Interviewer: The target is a bacterial Rhs element Vgr protein: MTISRPWLGRGGFPPHVVRQPRPATERKLTIGEIAMAQKVFAASVKYDAVRVHKGRFLPGSGDNAMTPFGEMYFPPNEYRDDFSLGADSAKIWFIHEMAHVWQYHLGLCVMCNGITLGFRGGYGEGAPAYDYDPVLDKDKKLPDFNMEQQGDLIAHYFDARHLAGNGKLHARRVGLLPFYEAVLADFLKNPADAKLLPKHARVGR

The starting minibinder is: MSEEARKELISILSQIADLLISPENDDDELTEAIEELLDWFKRNFPELTNPQVVFEAIVQIVSKVKEVAEELQK

The predicted pose of the binder on its target:
Amino acid sequence: MTISRPWLGRGGFPPHVVRQPRPATERKLTIGEIAMAQKVFAASVKYDAVRVHKGRFLPGSGDNAMTPFGEMYFPPNEYRDDFSLGADSAKIWFIHEMAHVWQYHLGLCVMCNGITLGFRGGYGEGAPAYDYDPVLDKDKKLPDFNMEQQGDLIAHYFDARHLAGNGKLHARRVGLLPFYEAVLADFLKNPADAKLLPKHARVGR
Amino acid sequence: MSEEARKELISILSQIADLLISPENDDDELTEAIEELLDWFKRNFPELTNPQVVFEAIVQIVSKVKEVAEELQK
Repeated sequence: MTISRPWLGRGGFPPHVVRQPRPATERKLTIGEIAMAQKVFAASVKYDAVRVHKGRFLPGSGDNAMTPFGEMYFPPNEYRDDFSLGADSAKIWFIHEMAHVWQYHLGLCVMCNGITLGFRGGYGEGAPAYDYDPVLDKDKKLPDFNMEQQGDLIAHYFDARHLAGNGKLHARRVGLLPFYEAVLADFLKNPADAKLLPKHARVGR
Repeated sequence: MSEEARKELISILSQIADLLISPENDDDELTEAIEELLDWFKRNFPELTNPQVVFEAIVQIVSKVKEVAEELQK
């Protein structure tokens, strides 16, 4: 999940106004999207309960997707009717957001973790909430990572294992398969285990 | 809002303020305090069922608490 930073440039939030969000177009996951997600999440997600919205969850979230309550919100210019038919980058992004659905279905307060990360600067310059390092983190297990790192670890594993890309980024991720398989070992055996959820909402390694 | 609800809210917000300005901040404790605030909202404003409104309200409250806590440190 990605949460826009608080409105800092104008002394916080607009005073005394709670904006009603515009209604988003809502749909279920497609067959292709479910098939992609099943490659990593297997039966751990209630796929029929997931909704994808064309529209921002919060008006100020910019180009970021948000998945705070088990339903995905994509900005209109990034939304796809079927992410499984998109470019590899769209598929990887979709799997990242499905990781937040997975976290939510296992009982994580995704919203609360996101707010914590946001107030710790995690979505600010350089987006440090997402940072992991295959060398420094080689002995960590999945619960040792925050929820955004988990999303990227799962999505980057999906890229390396299941996509047939030919760019430099894909090739780097393929080379990192031993790292992803080690970090995700328990997840790959049983993704329904709630002990896999993040133990913390720290920004940084 | 009842007096008990107000006292509870003040306690939660005081905890959040301390956690936002502490250099030894424990990420688990801040997240837990935010969960308590969310639960407080659910109990005291059950008619607010729109998750986007609840989310934005919590962000606004925490942001204002941070501003006040930082000002009081000066």

All structures and binding outcomes here are computed predictions, not measurements.

The first trial makes the binder swaps L20I, K66L and E67G. Leu20 in helix 1 grazes target Phe119, Lys66 in helix 3 rests against it, and Glu67 has no steady partner. Any binding penalty?

Designer: Yes, a large one is predicted, and no reliable pose emerges. Disturbed packing around target Phe119 may be responsible. The starting design remains the template, the best design so far, on which each trial builds.

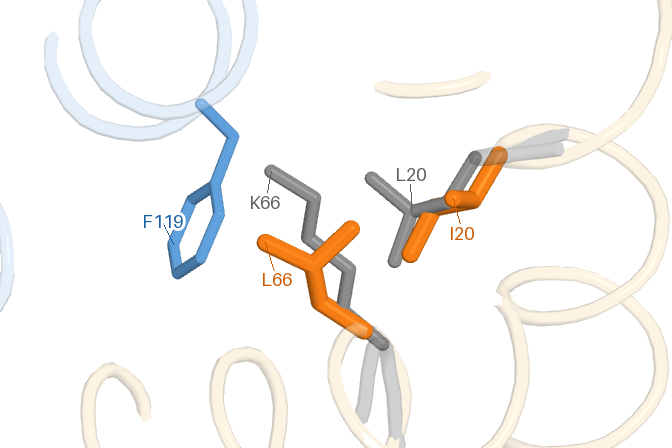
K66L and L20I overlaid on the earlier pose near target Phe119, with old side chains gray, new ones orange and target residues blue. Each close-up shows one of several predicted models, with close polar atoms joined by dashes; the discussion ignores those that don't recur across predictions.

Interviewer: Next come I34Y, P51Y and Q52L. Ile34 in helix 2 contacts target Cys112 and Ile115. In helix 3, Pro51 meets target Phe69, and Gln52 hydrogen-bonds to the target's Phe57 backbone. How does this compare with the template?

Designer: It probably underperforms by far, and cannot be placed with confidence. Leucine's side chain cannot make that hydrogen bond, and the tyrosines may crowd the interface.

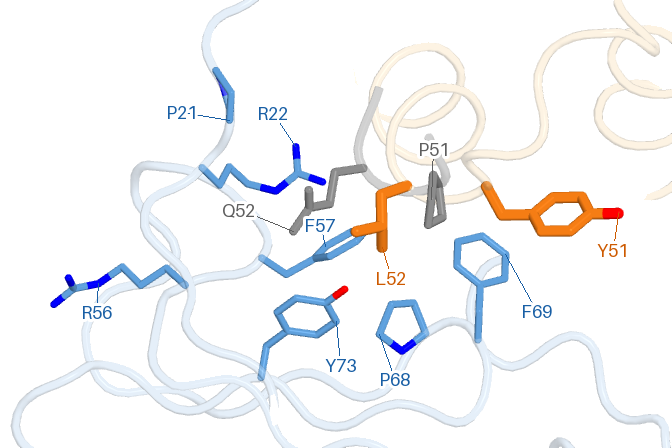
Q52L and P51Y near target Phe57, Pro68 and Phe69.

Interviewer: How do Q60R, V62Y and S63A in helix 3 affect the bound state? Gln60 brushes target Val17, while Val62 and Ser63 lie against target Phe119.

Designer: It is predicted to be greatly destabilised, with no dependable pose. Tyrosine may be too bulky beside target Phe119, though its effect isn't isolated.

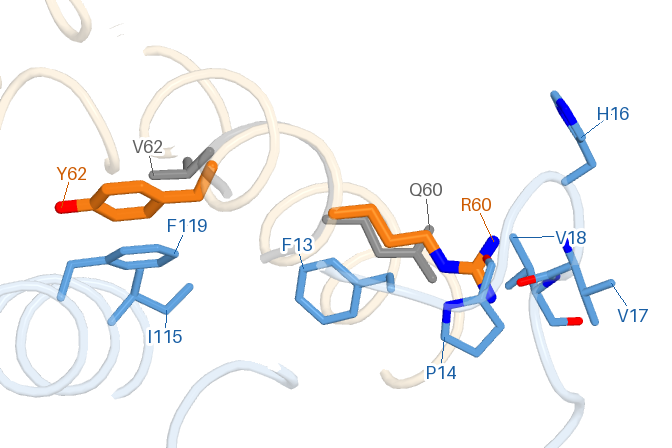
Q60R and V62Y overlaid on the earlier pose near target Val17, Ile115 and Phe119.

Interviewer: Is there a cost to D27E, P51E and I58A? Loop residue Asp27 skims target Arg120, Pro51 meets target Phe69, and Ile58 in helix 3 contacts target Ile115.

Designer: Yes, a heavy predicted cost. Glu27 has no steady partner, Glu51 still meets target Phe69, and Ala58 hardly reaches target Ile115. Binder Phe55 also loses target Pro68. Thinner packing and a charge beside an aromatic ring plausibly both hurt.

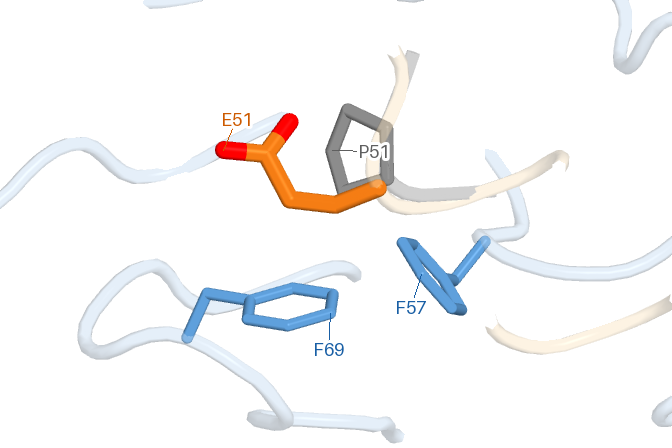
P51E beside target Phe57 and Phe69.

Interviewer: Evaluate E35M, N50H and E56D. Glu35 in helix 2 contacts target Cys109 and Cys112. Loop residue Asn50 grazes target Gln20, and Glu56 in helix 3 grazes target Leu58 and Pro59.

Designer: This probably matches the template, which stays. Met35 keeps the cysteine contacts, His50 reaches target Pro21, and Asp56 meets target Val17. Binder Gln52 loses its hydrogen bond, perhaps offsetting the gains.

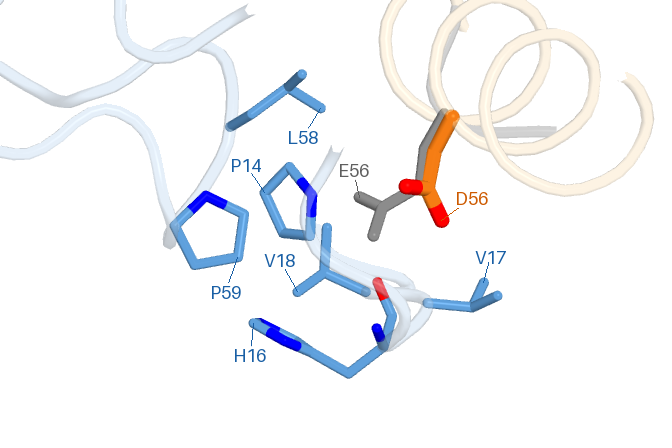
E56D near target Val17, Leu58 and Pro59.

Interviewer: What do L19I, D27E and F55L do to the bound state? Leu19 in helix 1 has no steady contact, and Asp27 skims target Arg120. Phe55 in helix 3 nestles among target Phe57, Leu58, Met66, Pro68, Met111 and Ile115.

Designer: The modelled complex is strongly destabilised. Ile19 stays unengaged, and Glu27 gains salt bridges to target Arg120 and Arg202, but Leu55 loses target Met66 and Pro68. I infer that the charge pairs cannot make up for an underfilled hydrophobic pocket.

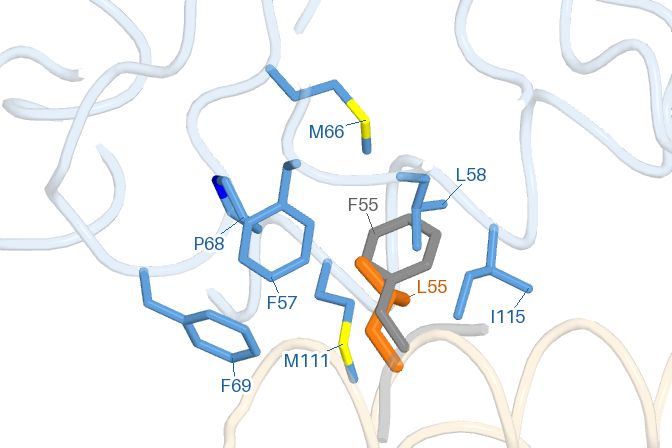
F55L among target Phe57, Met66, Pro68 and Met111.

Interviewer: Any penalty from D26W, L30D and V53F? Leu30 in helix 2 leans on target Thr116. Asp26 in the loop and Val53 in helix 3 lack steady contacts.

Designer: Yes, a severe one is expected, and the pose is uncertain. Burying aspartate's charge where leucine sat could be costly.

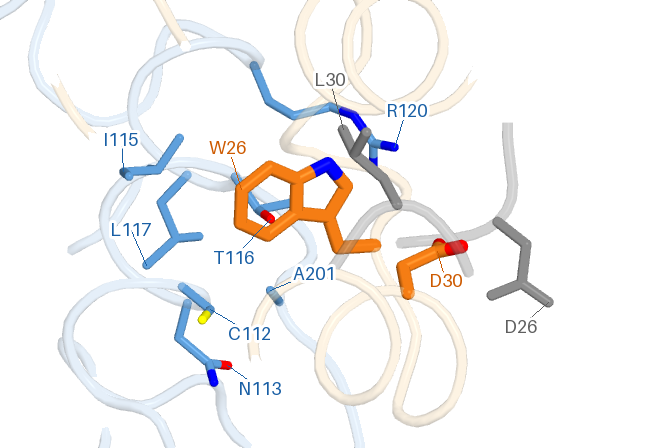
L30D and D26W overlaid on the earlier pose near target Thr116 and Arg120.

Interviewer: How does a variant with T31Y, S63G and K66L compare? Thr31 in helix 2 sits against target Cys112 and Asn113 and hydrogen-bonds to target Thr116. Ser63 and Lys66 contact target Phe119.

Designer: It probably falls far short of the template. Tyr31 touches the same residues without the hydrogen bond, and binder Glu35 loses target Cys109. Leu66 keeps target Phe119, which Gly63 scarcely reaches. The missing bond and a helix loosened by glycine may both contribute.

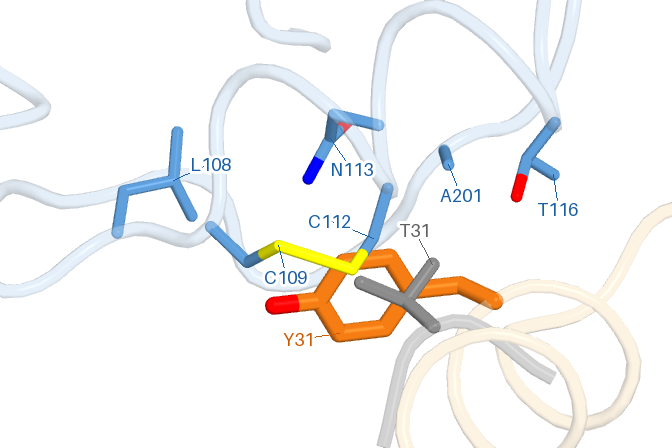
T31Y beside target Cys112, Asn113 and Thr116.

Interviewer: How would you characterise the complex with D26N, L30K and P51V? Asp26 is unengaged, Leu30 contacts target Thr116, and Pro51 contacts target Phe69.

Designer: It is computed to be much less stable, without a trustworthy pose. Either charge at binder position 30 now accompanies a large loss, suggesting a nonpolar preference, though replacing Pro51 may also matter.

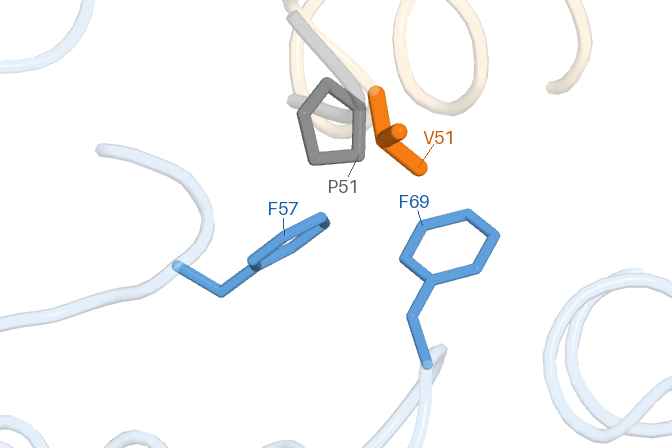
P51V overlaid on the earlier pose near target Phe57 and Phe69.

Interviewer: Do D27N, S63V and E67T carry a penalty? Asp27 skims target Arg120, Ser63 meets target Phe119, and Glu67 has no steady partner.

Designer: None is predicted, and no bonus either, so the template stays. The pose shifts, Asn27's backbone hydrogen-bonds to target Arg120, Val63 keeps target Phe119, and Thr67 remains unengaged. These positions seem to tolerate modest changes.

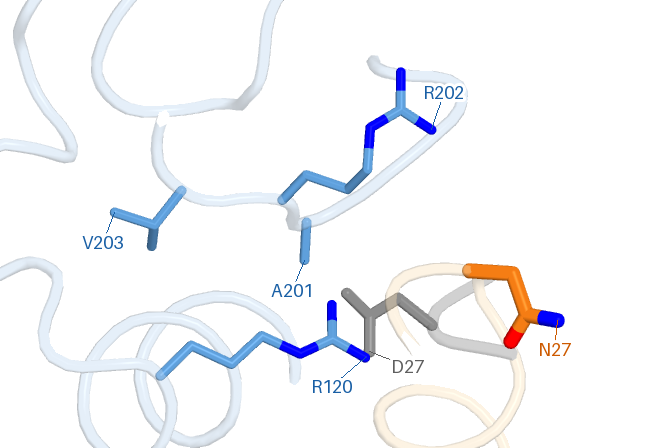
D27N near target Arg120 and Arg202.

Interviewer: Weigh D26R, E36Q and F55Y against the template. Neither Asp26 nor Glu36 in helix 2 has a steady contact, while Phe55 occupies the hydrophobic pocket.

Designer: This probably outperforms it, and becomes the template. Tyr55 keeps the pocket contacts and adds target Phe69, while Arg26 and Gln36 stay unengaged. The pose shifts, bringing binder Asn25 to target Arg202 and taking binder Asp28 off target His200. Tyrosine may fill the pocket better, but removing two negative charges could also help near the target's arginines.

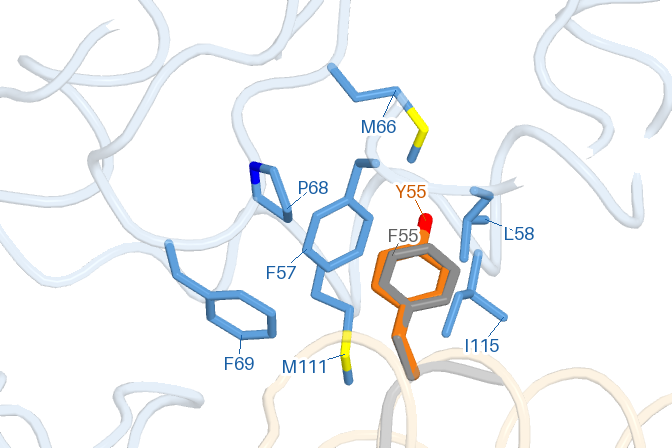
F55Y, with the old binder overlaid on the new pose, among target Phe57, Met66, Pro68 and Phe69.

Interviewer: What happens to the bound state with L30Q, L48V and E56D? Leu30 leans on target Thr116, loop residue Leu48 brushes target Phe13, and Glu56 now rests on target Leu58.

Designer: It is predicted to be badly destabilised, with no convincing pose. E56D appeared earlier without a net loss, so suspicion falls more on the others, especially another polar replacement for Leu30.

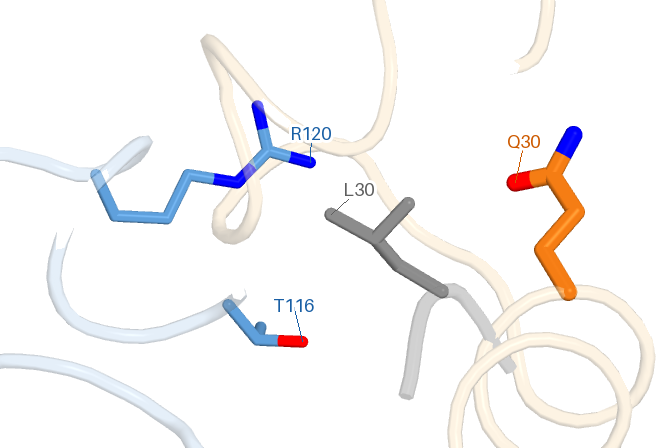
L30Q overlaid on the earlier pose near target Thr116 and Arg120.

Interviewer: Any cost to N25K, K42F and E56M? Loop residue Asn25 meets target Arg202, and Glu56 meets target Leu58. Lys42 in helix 2 contacts target Leu8 and hydrogen-bonds to the target's Gly12 backbone.

Designer: None; the prediction is a bonus, and all three enter the template. Phe42 settles among target Pro6, Trp7, Phe13 and Val17. Lys25 meets target Arg120, Met56 keeps target Leu58, and binder Glu35 and Leu38 gain target Trp7. Matching nonpolar side chains to nonpolar surfaces plausibly outweighs the lost hydrogen bond.

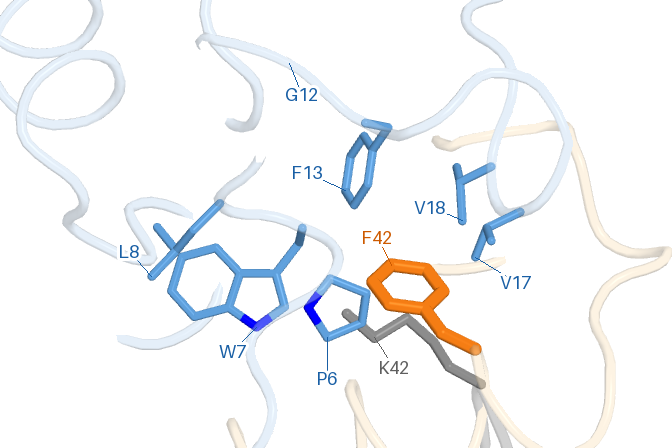
K42F among target Pro6, Trp7, Phe13 and Val17.

Interviewer: How do E35M, P46Y and S63V measure up? Glu35 contacts target Trp7, Cys109 and Cys112. Loop residue Pro46 grazes target His16 and Val17, and Ser63 meets target Phe119.

Designer: They probably leave the design far behind the template. Met35 loses target Trp7, Tyr46 rests on target His16, and Val63 keeps target Phe119. Hydrogen bonds to target Ser4 and Arg120 disappear elsewhere. E35M and S63V each appeared in neutral trials, so losing proline's hold on the loop shape is a suspect, although the template has since changed.

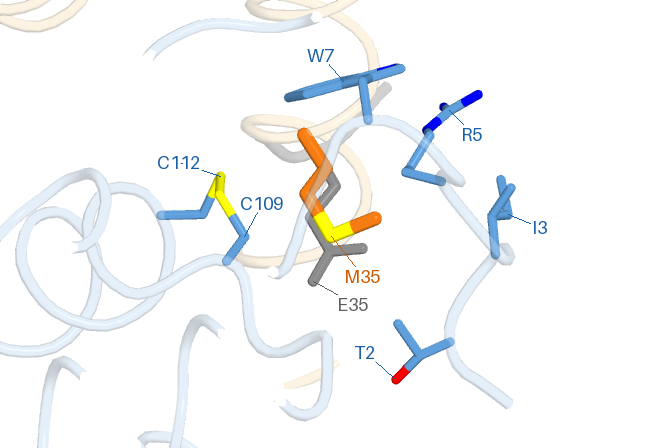
E35M near target Trp7, Cys109 and Cys112.

Interviewer: How does the complex respond to K25A, D39E and S63V? Lys25 contacts target Arg120, and Ser63 contacts target Phe119. Asp39 in helix 2 hydrogen-bonds to target Ser4 and touches target Pro6.

Designer: The modelled bound state is destabilised. Ala25 has no steady partner, Glu39 trades its hydrogen bond for contact with target Trp7, and Val63 stays on target Phe119. Binder Leu19 and Asp27 also lose interactions with target Arg120, so a looser hold there may contribute.

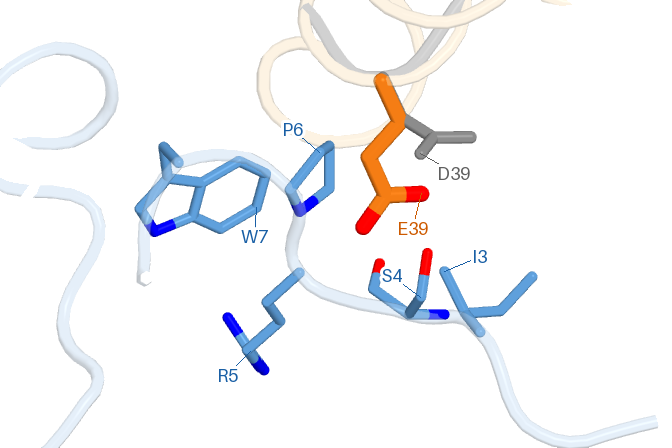
D39E near target Ser4, Pro6 and Trp7.

Interviewer: Is there a penalty for E29R, L48V and Q60G? Glu29 in helix 2 and Gln60 have no steady contacts, and Leu48 brushes target Val17.

Designer: None; a gain is predicted, and this becomes the template. Arg29 and Gly60 stay unengaged and Val48 still only brushes target Val17, so their contacts don't explain it. Elsewhere, the backbones of binder Lys25 and Arg26 gain hydrogen bonds to target Arg120 and Arg202 respectively, though the latter brings like charges close. Binder Leu19 and Asp27 lose contacts. The effect may be indirect.

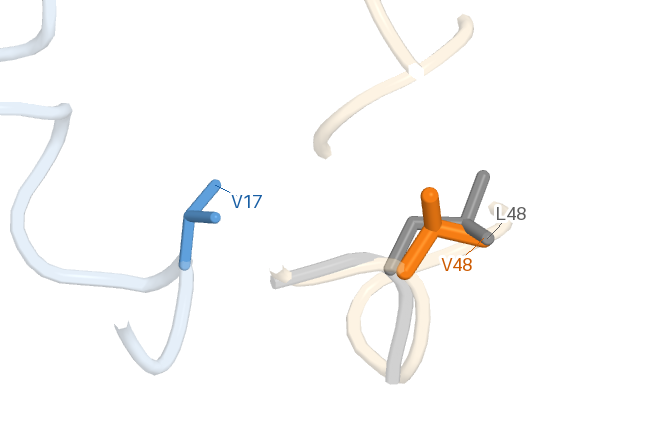
L48V near target Val17.

Interviewer: Evaluate I34V, E35D and L38M in helix 2. All three old residues touch target Cys112. Ile34 also meets target Ile115, Glu35 target Cys109, and Leu38 target Met111.

Designer: This probably underperforms the template by a wide margin. Val34 loses target Ile115, Asp35 trades target Cys109 for a salt bridge to target Arg5, and Met38 adds target Trp7. Binder Tyr55 loses target Pro68, and binder Ile58 loses target Met111. Gains at the rim apparently cannot repay weaker central packing.

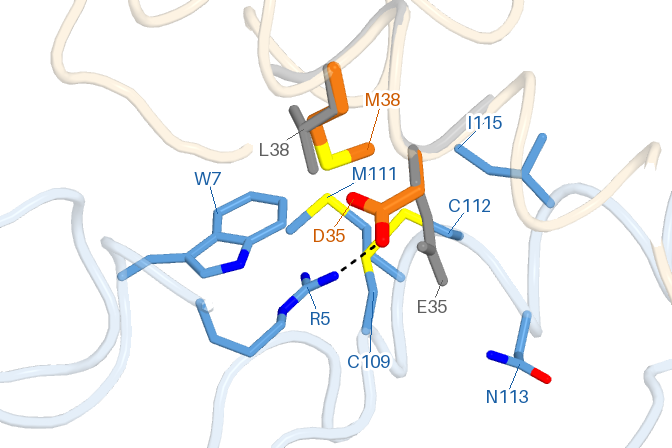
E35D and L38M near target Arg5, Trp7, Met111 and Cys112.

Interviewer: Which design is best overall?

Designer: The current template, predicted to bind far better than the start. It carries N25K, D26R, E29R, E36Q, K42F, L48V, F55Y, E56M and Q60G.

Its sequence is: MSEEARKELISILSQIADLLISPEKRDDRLTEAIEQLLDWFFRNFPEVTNPQVVYMAIVGIVSKVKEVAEELQK

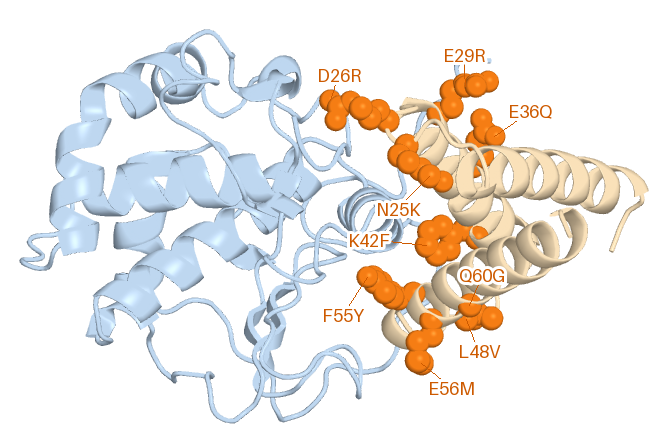
The whole final complex, with the target pale blue, the binder pale orange and side chains that differ from the start as orange spheres.

Interviewer: What does this target want from a binder?

Designer: The predictions favor a well-filled hydrophobic interface along helices 2 and 3, though grouped swaps make each preference an inference. Binder position 55 suits an aromatic ring in the pocket around target Phe57, Met66 and Met111. Phenylalanine at 42 covers target Phe13 and Val17, and methionine at 56 suits target Leu58. Binder Leu30, Ile34, Leu38, Ile58 and Val62 supply aliphatic packing along the target helix from Met111 to Arg120.

They also favor keeping binder Pro46, Pro51 and Lys66, the hydrogen bonds from Thr31 and Gln52, and a loop at 25 to 27 that reaches target Arg120 and Arg202. They disfavor polar residues at binder position 30, smaller side chains at 34, 55 or 58, tyrosine at 31, 34 or 62, and salt bridges gained at the expense of central packing.